Changes to a nanobody directed at a glutaredoxin family protein

The target was a glutaredoxin family protein from Micrococcaceae: MSDHVHVEVLTKPGCHLCAEALATTEAACAEFGLSYTETNIENDAALLTQFAEEIPVLRINGTVRDFWKFDPARLRRLLAEATGPSAGR

The starting binder was a nanobody, numbered sequentially along its chain: QVQLVESGGGLVQAGGSLRLSCAASGYISSILAMGWYRQAPGKERELVAGIQTDDGSTYYADSVKGRFTISRDNAKNTVYLQMNSLKPEDTAVYYCAAFDTRYQRFAYWGQGTQVTVSS

Folding the sequences together gives this model.
């Protein structure tokens, strides 16, 4: 059980890969009882400068953990790591 | 620091094949992923293919899927891009890059290798 895992997907309008990444993130987060935030980087000049070529970007607790295409098995592993020392509580 | 050295570029006829190599020296345990970007004259740089260093998960741009294969030799810290069925639109400078989790960016880039596909 984790009360403070922040999952964030950085996106921008017109991003072809972003729909798939969001769907994968939503499914994985639902499995772990987590929500996620979508952040449009066009609203933040610093994020746009830093990540425009990597979109979509997955951040967990502020740290980039994945980008380009989110593999479902990899994402579940990352969420398991973030929610505690061992998964399956 | 990590240094990335690309090789394997050149001139090839449409339909031909090339294999690019990217040797990483001073391998850093904080490297999350390595990838190939390309930039044609007058165009923005675009991601072509990438590989995650922890589990080998791969990504391909739609324009190269089925034609290009990325792989990594963990013992040699070398990433390869096998390019088959090359088309004139694949003509570009190809760059190897590595994402460092400590800096949260692609901190290391090769010098680039030219790929030219003649029609």
């Amino acid at each position: 059980m984790s009360d403070h895992v922040h999952v964030e997907v950085l996106t921008k309008p017109g991003c072809h890969l972003c729909a798939e990444a969001l769907a994968t993130t939503e499914a994985a987060c639902a499995e772990f009882g987590l929500s996620y935030t979508e952040t449009n980087i066009e609203n933040d000049a610093a994020l746009l400068t830093q990540f425009a070529e990597e979109i979509p970007v997955l951040r967990i607790n502020g740290t980039v953990r994945d980008f380009w295409k989110f593999d479902p098995a990899r994402l579940r592993r990352l969420l398991a790591e973030a929610t505690g020392p061992s998964a399956g509580r | 620091q990590v240094q990335l050295v690309e090789s394997g570029g050149g001139l090839v006829q449409a339909g031909g094949s090339l294999r690019l190599s990217c040797a990483a020296s001073g391998y850093i345990s904080s490297i999350l992923a390595m990838g190939w970007y390309r930039q044609a004259p007058g165009k923005e740089r675009e991601l072509v293919a990438g590989i995650q260093t922890d589990d080998g998960s791969t990504y391909y741009a739609d324009s190269v899927k089925g034609r290009f294969t990325i792989s990594r030799d963990n013992a040699k810290n070398t990433v390869y891009l096998q390019m088959n069925s090359l088309k004139p639109e694949d003509t570009a400078v190809y760059y190897c890059a590595a994402f460092d989790t400590r800096y949260q960016r692609f901190a290391y880039w090769g010098q680039g290798t030219q790929v030219t596909v003649s029609s």

All structures and binding effects described here were computed rather than measured.

1. The first mutant combined Gln52→Glu, Tyr59→Leu and Phe106→Val. In the starting binder, Gln52 contacted target Asp66 and Arg74, Tyr59 touched target Leu17, Trp68 and Lys69, and Phe106 lay against target Glu54, Phe67 and Trp68. The mutant was predicted to bind far more weakly than the start, which remained the current lead. No reliable bound arrangement emerged, so contacts could not explain the loss.

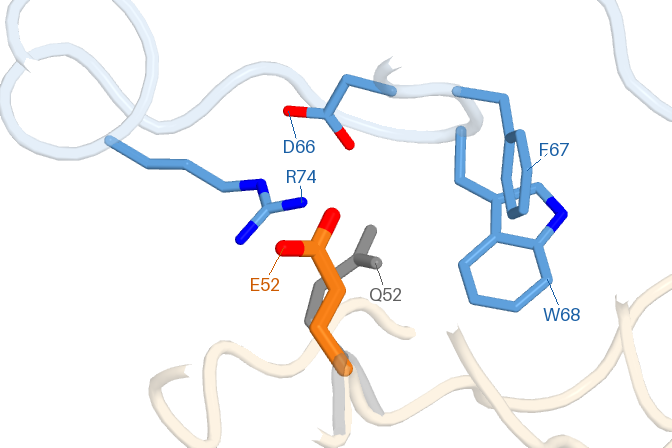
Gln52→Glu laid onto the earlier pose, with the old side chain gray, the new one orange, and target Asp66, Phe67, Trp68 and Arg74 blue. Each close-up shows one of several predicted models, with close polar atoms joined by dashes; some don't hold up in repeat predictions, and the text doesn't count them.

2. Tyr59→Arg replaced the CDR2 ring that touched target Leu17, Trp68 and Lys69. Predicted affinity improved greatly, and this mutant became the current lead. The arginine still touched target Trp68 and Lys69, and added a salt bridge to Asp66 and a hydrogen bond to the Lys69 backbone. These polar contacts probably outweighed repulsion from target Arg74 nearby.

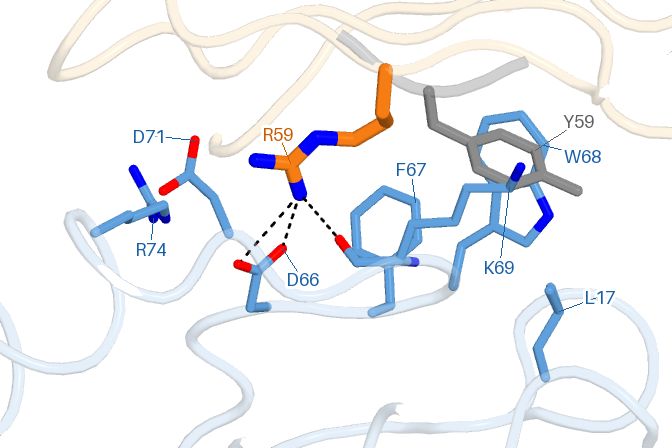
Tyr59→Arg with target Leu17, Asp66, Trp68, Lys69 and Arg74.

3. Phe106→Tyr added a hydroxyl to the CDR3 ring lying against target Glu54 and Phe67. The mutant was dropped, as its modelled binding was weaker. Tyrosine kept both contacts, but binder Tyr37 lost its hydrogen bond to target Glu54, and binder Leu47 left target Phe67. The hydroxyl may have disturbed these neighbors.

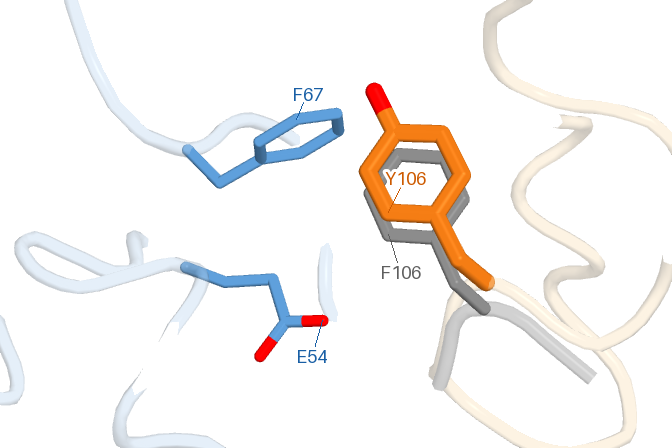
Phe106→Tyr with target Glu54 and Phe67.

4. Gln52→Glu, now alone, charged a CDR2 residue that hydrogen-bonded to target Asp66 and touched Arg74. The change was predicted to disfavor complex formation and was not kept. Glutamate formed a salt bridge with target Arg74, but trading the hydrogen bond for a negative charge beside Asp66 probably cost more.

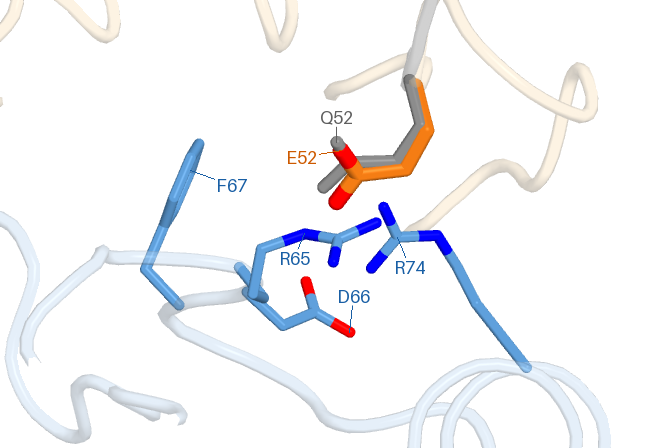
Gln52→Glu with target Arg65, Asp66, Phe67 and Arg74.

5. Asp55→Phe removed a CDR2 carboxylate that formed salt bridges with Arg74 and Arg77 on a target helix. The modelled binder gripped the target less well, and the current lead stood. The ring rested on target Asp71 and Arg74 in a shifted pose, apparently a poor substitute for the charge pairing.

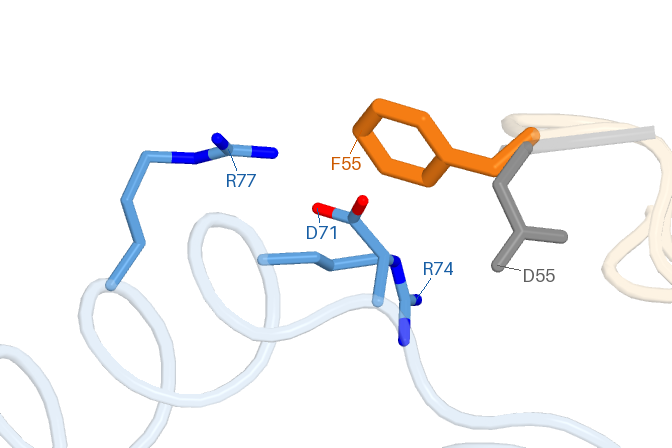
Asp55→Phe with target Asp71, Arg74 and Arg77, the old binder laid onto the new pose.

6. Ala33→Val, Asp54→Asn and Ser57→Gly came together. Binder Ala33 had touched target Phe67, binder Asp54 had paired with target Arg74 and Arg77, and binder Ser57 had grazed target Arg74. This mutant was predicted to underperform the current lead and was set aside. The pose moved, valine additionally reached target Trp68, and glycine made little contact. Asparagine touched target Arg74 without either salt bridge, a plausible cause that was not isolated.

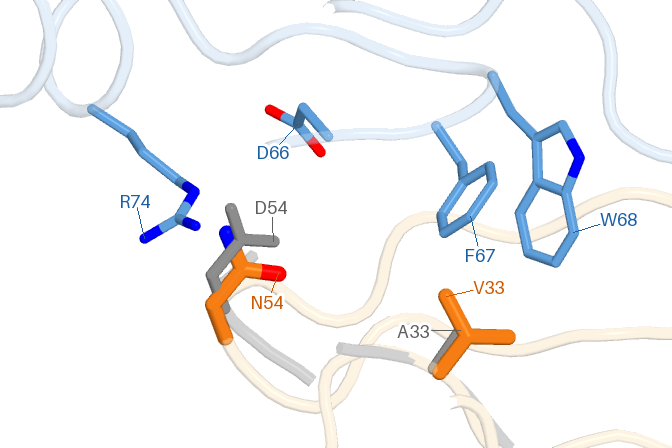
Asp54→Asn and Ala33→Val with target Asp66, Phe67, Trp68 and Arg74, the old binder laid onto the new pose.

7. Gln52→Phe replaced the amide that hydrogen-bonded to target Asp66 and touched Arg74. Computed affinity improved, and the change joined Arg59 in the current lead. The ring lay against target Asp66, Phe67 and Arg74, suggesting that broader packing on this loop and the adjacent helix more than repaid the lost hydrogen bond.

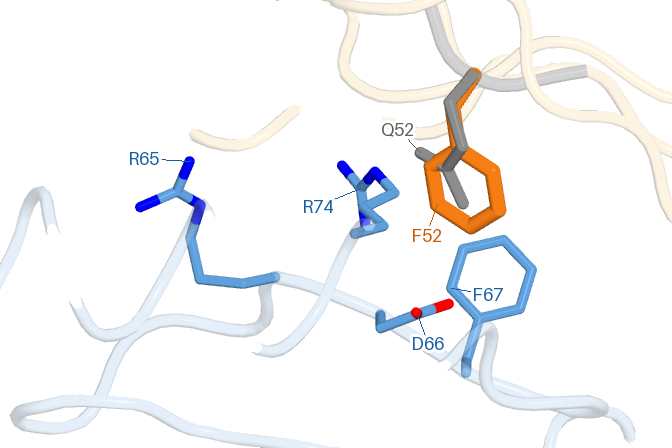
Gln52→Phe with target Arg65, Asp66, Phe67 and Arg74.

8. Ala33→Phe enlarged a CDR1 side chain that touched target Phe67. It brought no appreciable predicted gain or loss, so the current lead stayed. The ring found no partner beyond that same residue, although binder Asp54 gained a salt bridge to target Arg65. The site appeared to tolerate bulk without rewarding it.

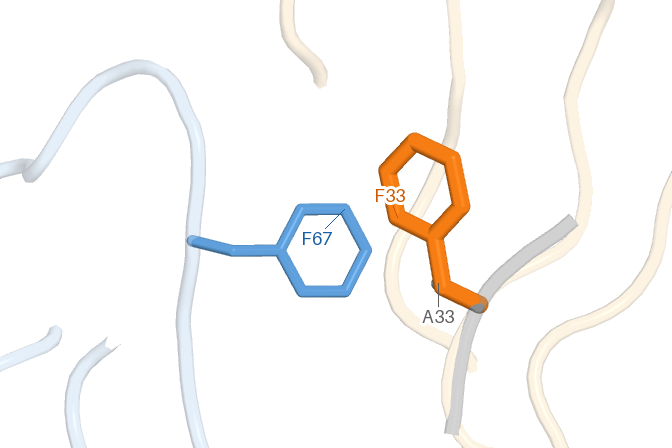
Ala33→Phe with target Phe67.

9. Arg59→Ile removed the side chain that paired with target Asp66, touched Trp68 and hydrogen-bonded to the Lys69 backbone. The mutant was discarded for weaker predicted binding. Isoleucine retained only the contact with target Trp68, and the missing polar bonds probably accounted for the decline.

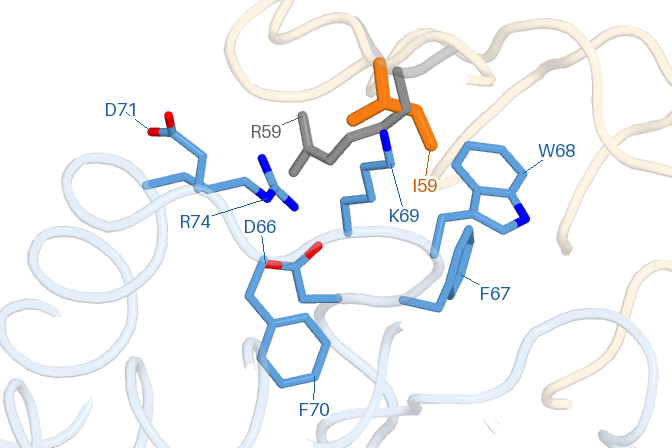
Arg59→Ile with target Asp66, Trp68, Lys69 and Arg74.

10. Ser57→Asp, Arg59→Asp and Gln104→Thr were combined. The serine had grazed target Arg74, the arginine had bonded to target Asp66 and Lys69, and the CDR3 glutamine had contacted target Gln50, Thr63 and Val64. The set was predicted to disfavor complex formation strongly and was not kept. Binder Asp57 touched target Arg74 but sat near the like-charged Asp71, while binder Asp59 touched only target Trp68. Threonine held target Gln50 but lost the strand residues Thr63 and Val64. Repulsion and lost bonds may both have contributed.

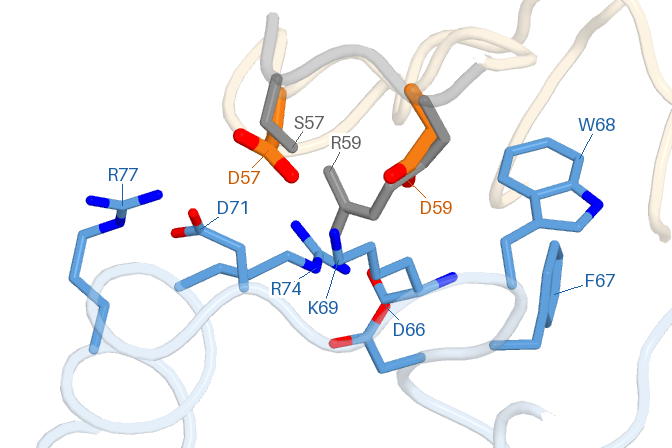
Arg59→Asp and Ser57→Asp with target Asp66, Trp68, Lys69, Asp71 and Arg74.

11. Phe52→Gln and Arg59→Tyr restored starting residues, alongside Ser57→Arg. The phenylalanine had covered target Asp66, Phe67 and Arg74, the arginine had bonded to target Asp66 and Lys69, and the serine had made little contact. The modelled binder gripped far less well, leaving the current lead in place. Binder Arg57 took over the bonds to target Asp66 and Lys69, close to the like-charged Arg74. This apparently could not offset the two reversions and a lost salt bridge between binder Asp54 and target Arg77.

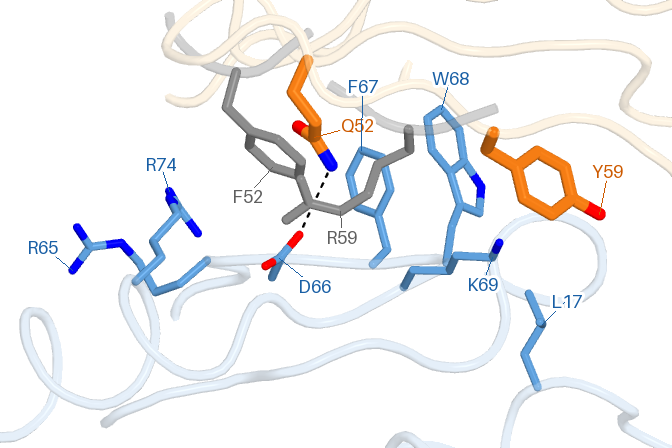
Arg59→Tyr and Phe52→Gln with target Leu17, Asp66, Phe67, Trp68 and Arg74.

12. Ala33→Phe, Ser57→Tyr and Arg59→Val replaced, respectively, a contact with target Phe67, a glancing one with Arg74, and bonds to Asp66 and Lys69. This binder was predicted to outperform the current lead, and all three changes were carried forward. Phenylalanine touched target Phe67 and Trp68, tyrosine lay on target Asp71 and Arg74, and valine met target Trp68. Since Ala33→Phe alone had been neutral and Arg59→Ile unfavorable, the tyrosine's packing was a plausible source of the gain, but no mutant isolated it.

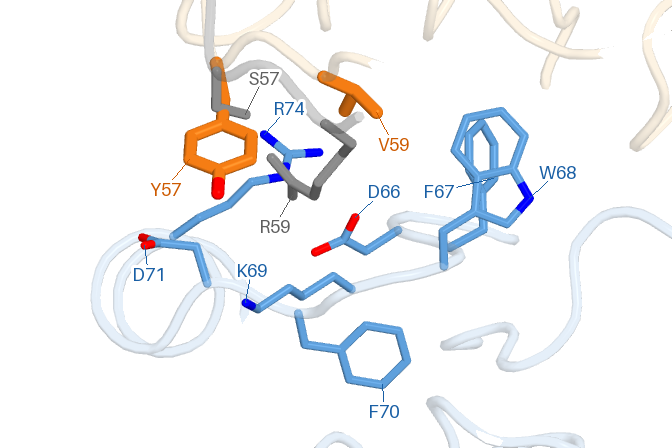
Arg59→Val and Ser57→Tyr with target Asp66, Trp68, Lys69, Asp71 and Arg74.

13. Phe106→Leu removed the CDR3 ring that now rested on target Glu54 and Trp68. Predicted affinity declined sharply, and phenylalanine was retained. Leucine reached only target Glu54, and binder Phe33 also lost contact with target Trp68. The smaller side chain probably left that tryptophan poorly covered.

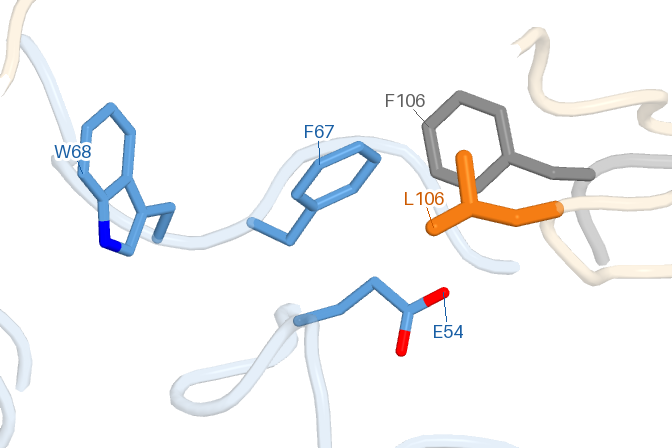
Phe106→Leu with target Glu54, Phe67 and Trp68.

14. Asp55→Glu lengthened the acidic side chain paired with target Arg74 and Arg77. The mutant was dropped, with far weaker computed binding. Glutamate kept both salt bridges, but neighboring binder Asp54 lost its bridge to target Arg77. The extra methylene may have upset the spacing of the acidic pair, though the contacts hardly explained so large a loss.

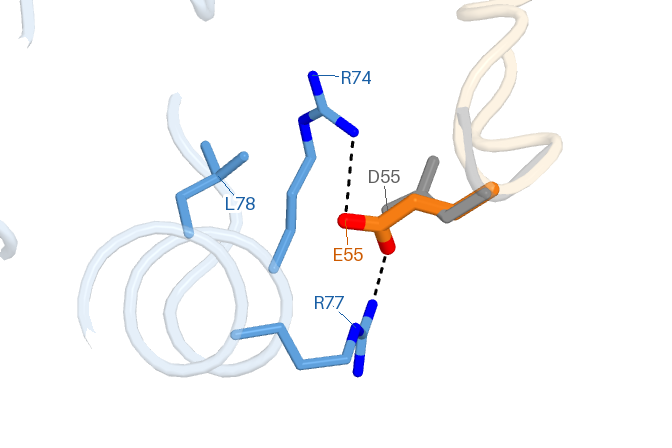
Asp55→Glu with target Arg74, Arg77 and Leu78.

15. Phe52→Leu put an aliphatic group in place of the ring spanning target Asp66, Phe67 and Arg74. The change was expected to disfavor complex formation strongly and was rejected. Leucine touched only target Arg74, suggesting that the position depended on the ring's reach and flat shape as well as its hydrophobicity.

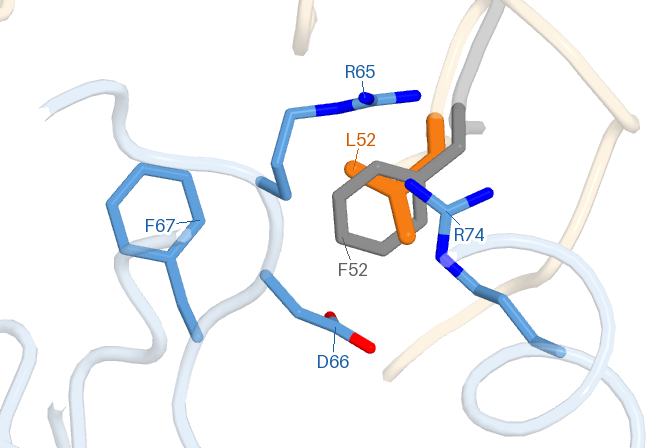
Phe52→Leu with target Arg65, Asp66, Phe67 and Arg74.

16. Phe99→Arg introduced a charge where CDR3 lay against target Val64 and Phe67. The binder's predicted grip was much poorer, and the current lead stood. In a shifted pose, arginine touched target Phe51 and formed a salt bridge with Glu54. These contacts probably could not compensate for leaving the hydrophobic patch.

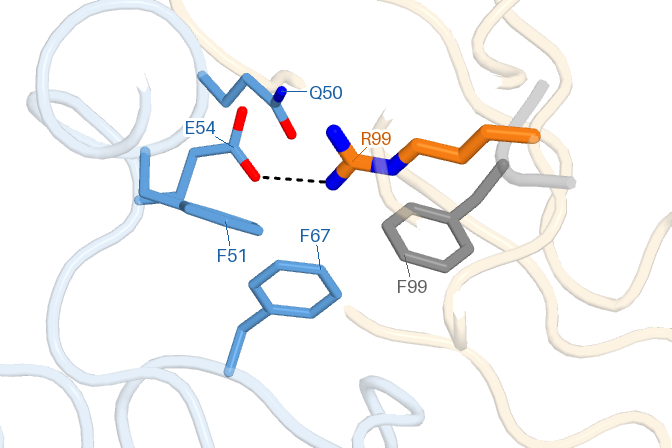
Phe99→Arg with target Gln50, Phe51, Glu54 and Phe67, the old binder laid onto the new pose.

17. Phe99→Ala cut the same ring on target Val64 and Phe67 back to a methyl group. This binder was predicted to fall far short of the current lead and was set aside. Alanine made no consistent contact, and the pose moved again. Both replacements also separated binder Phe33 from target Trp68 and binder Phe52 from target Asp66, suggesting that the ring anchored the wider interface.

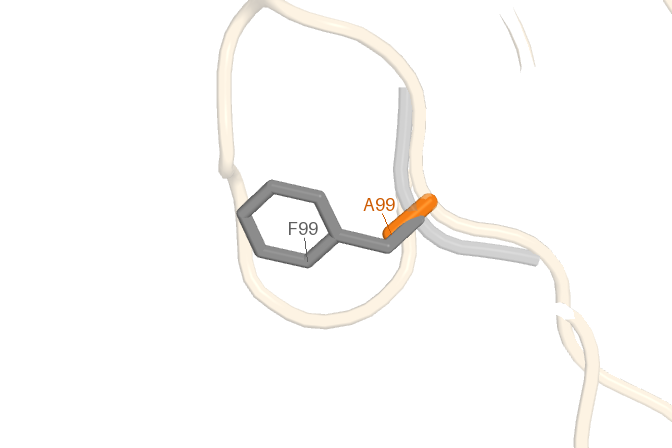
Phe99→Ala, the old binder laid onto the new pose, with no target residue near enough to draw.

18. Asp55→Asn neutralized the residue paired with target Arg74 and Arg77 while preserving its size. Computed affinity fell steeply, and the change was not kept. Asparagine touched target Arg74 but formed neither salt bridge, and binder Tyr57 lost contact with that arginine. Taken with the phenylalanine and glutamate mutants, this suggested a need for both negative charge and short length.

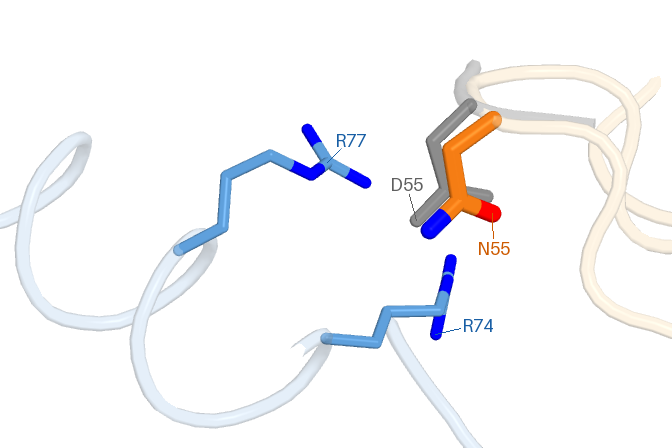
Asp55→Asn with target Arg74 and Arg77.

The best design overall was mutant 12, which differed from the start by Ala33→Phe, Gln52→Phe, Ser57→Tyr and Tyr59→Val. It was predicted to bind far better than the starting nanobody, with a confidently modelled interface.

Its sequence was: QVQLVESGGGLVQAGGSLRLSCAASGYISSILFMGWYRQAPGKERELVAGIFTDDGYTVYADSVKGRFTISRDNAKNTVYLQMNSLKPEDTAVYYCAAFDTRYQRFAYWGQGTQVTVSS

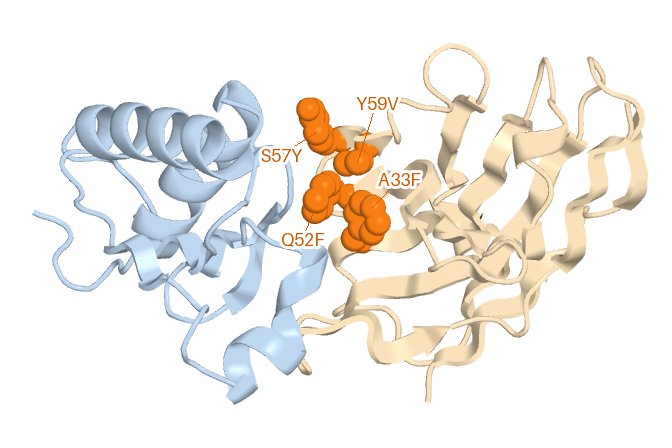
The final complex, with the target pale blue, the binder pale orange and the side chains that differ from the start as orange spheres.

The predictions favored a binder that surrounded target Val64, Phe67 and Trp68 with phenylalanines at positions 52, 99 and 106, with another tolerated at 33. They also favored aspartates at binder positions 54 and 55 facing target Arg74 and Arg77, although only position 55 was tested alone. Binder Gln104 hydrogen-bonded to the target strand at Val64, but its contribution was not isolated. At binder position 59, arginine reaching target Asp66 was favored as a single change, while valine served in combination with binder Phe33 and Tyr57.

The predictions argued against shrinking the rings at binder positions 52, 99 and 106, charging position 99 or adding a hydroxyl at 106. They also disfavored an acid at binder position 52, beside target Asp66, and lengthening or neutralizing binder Asp55.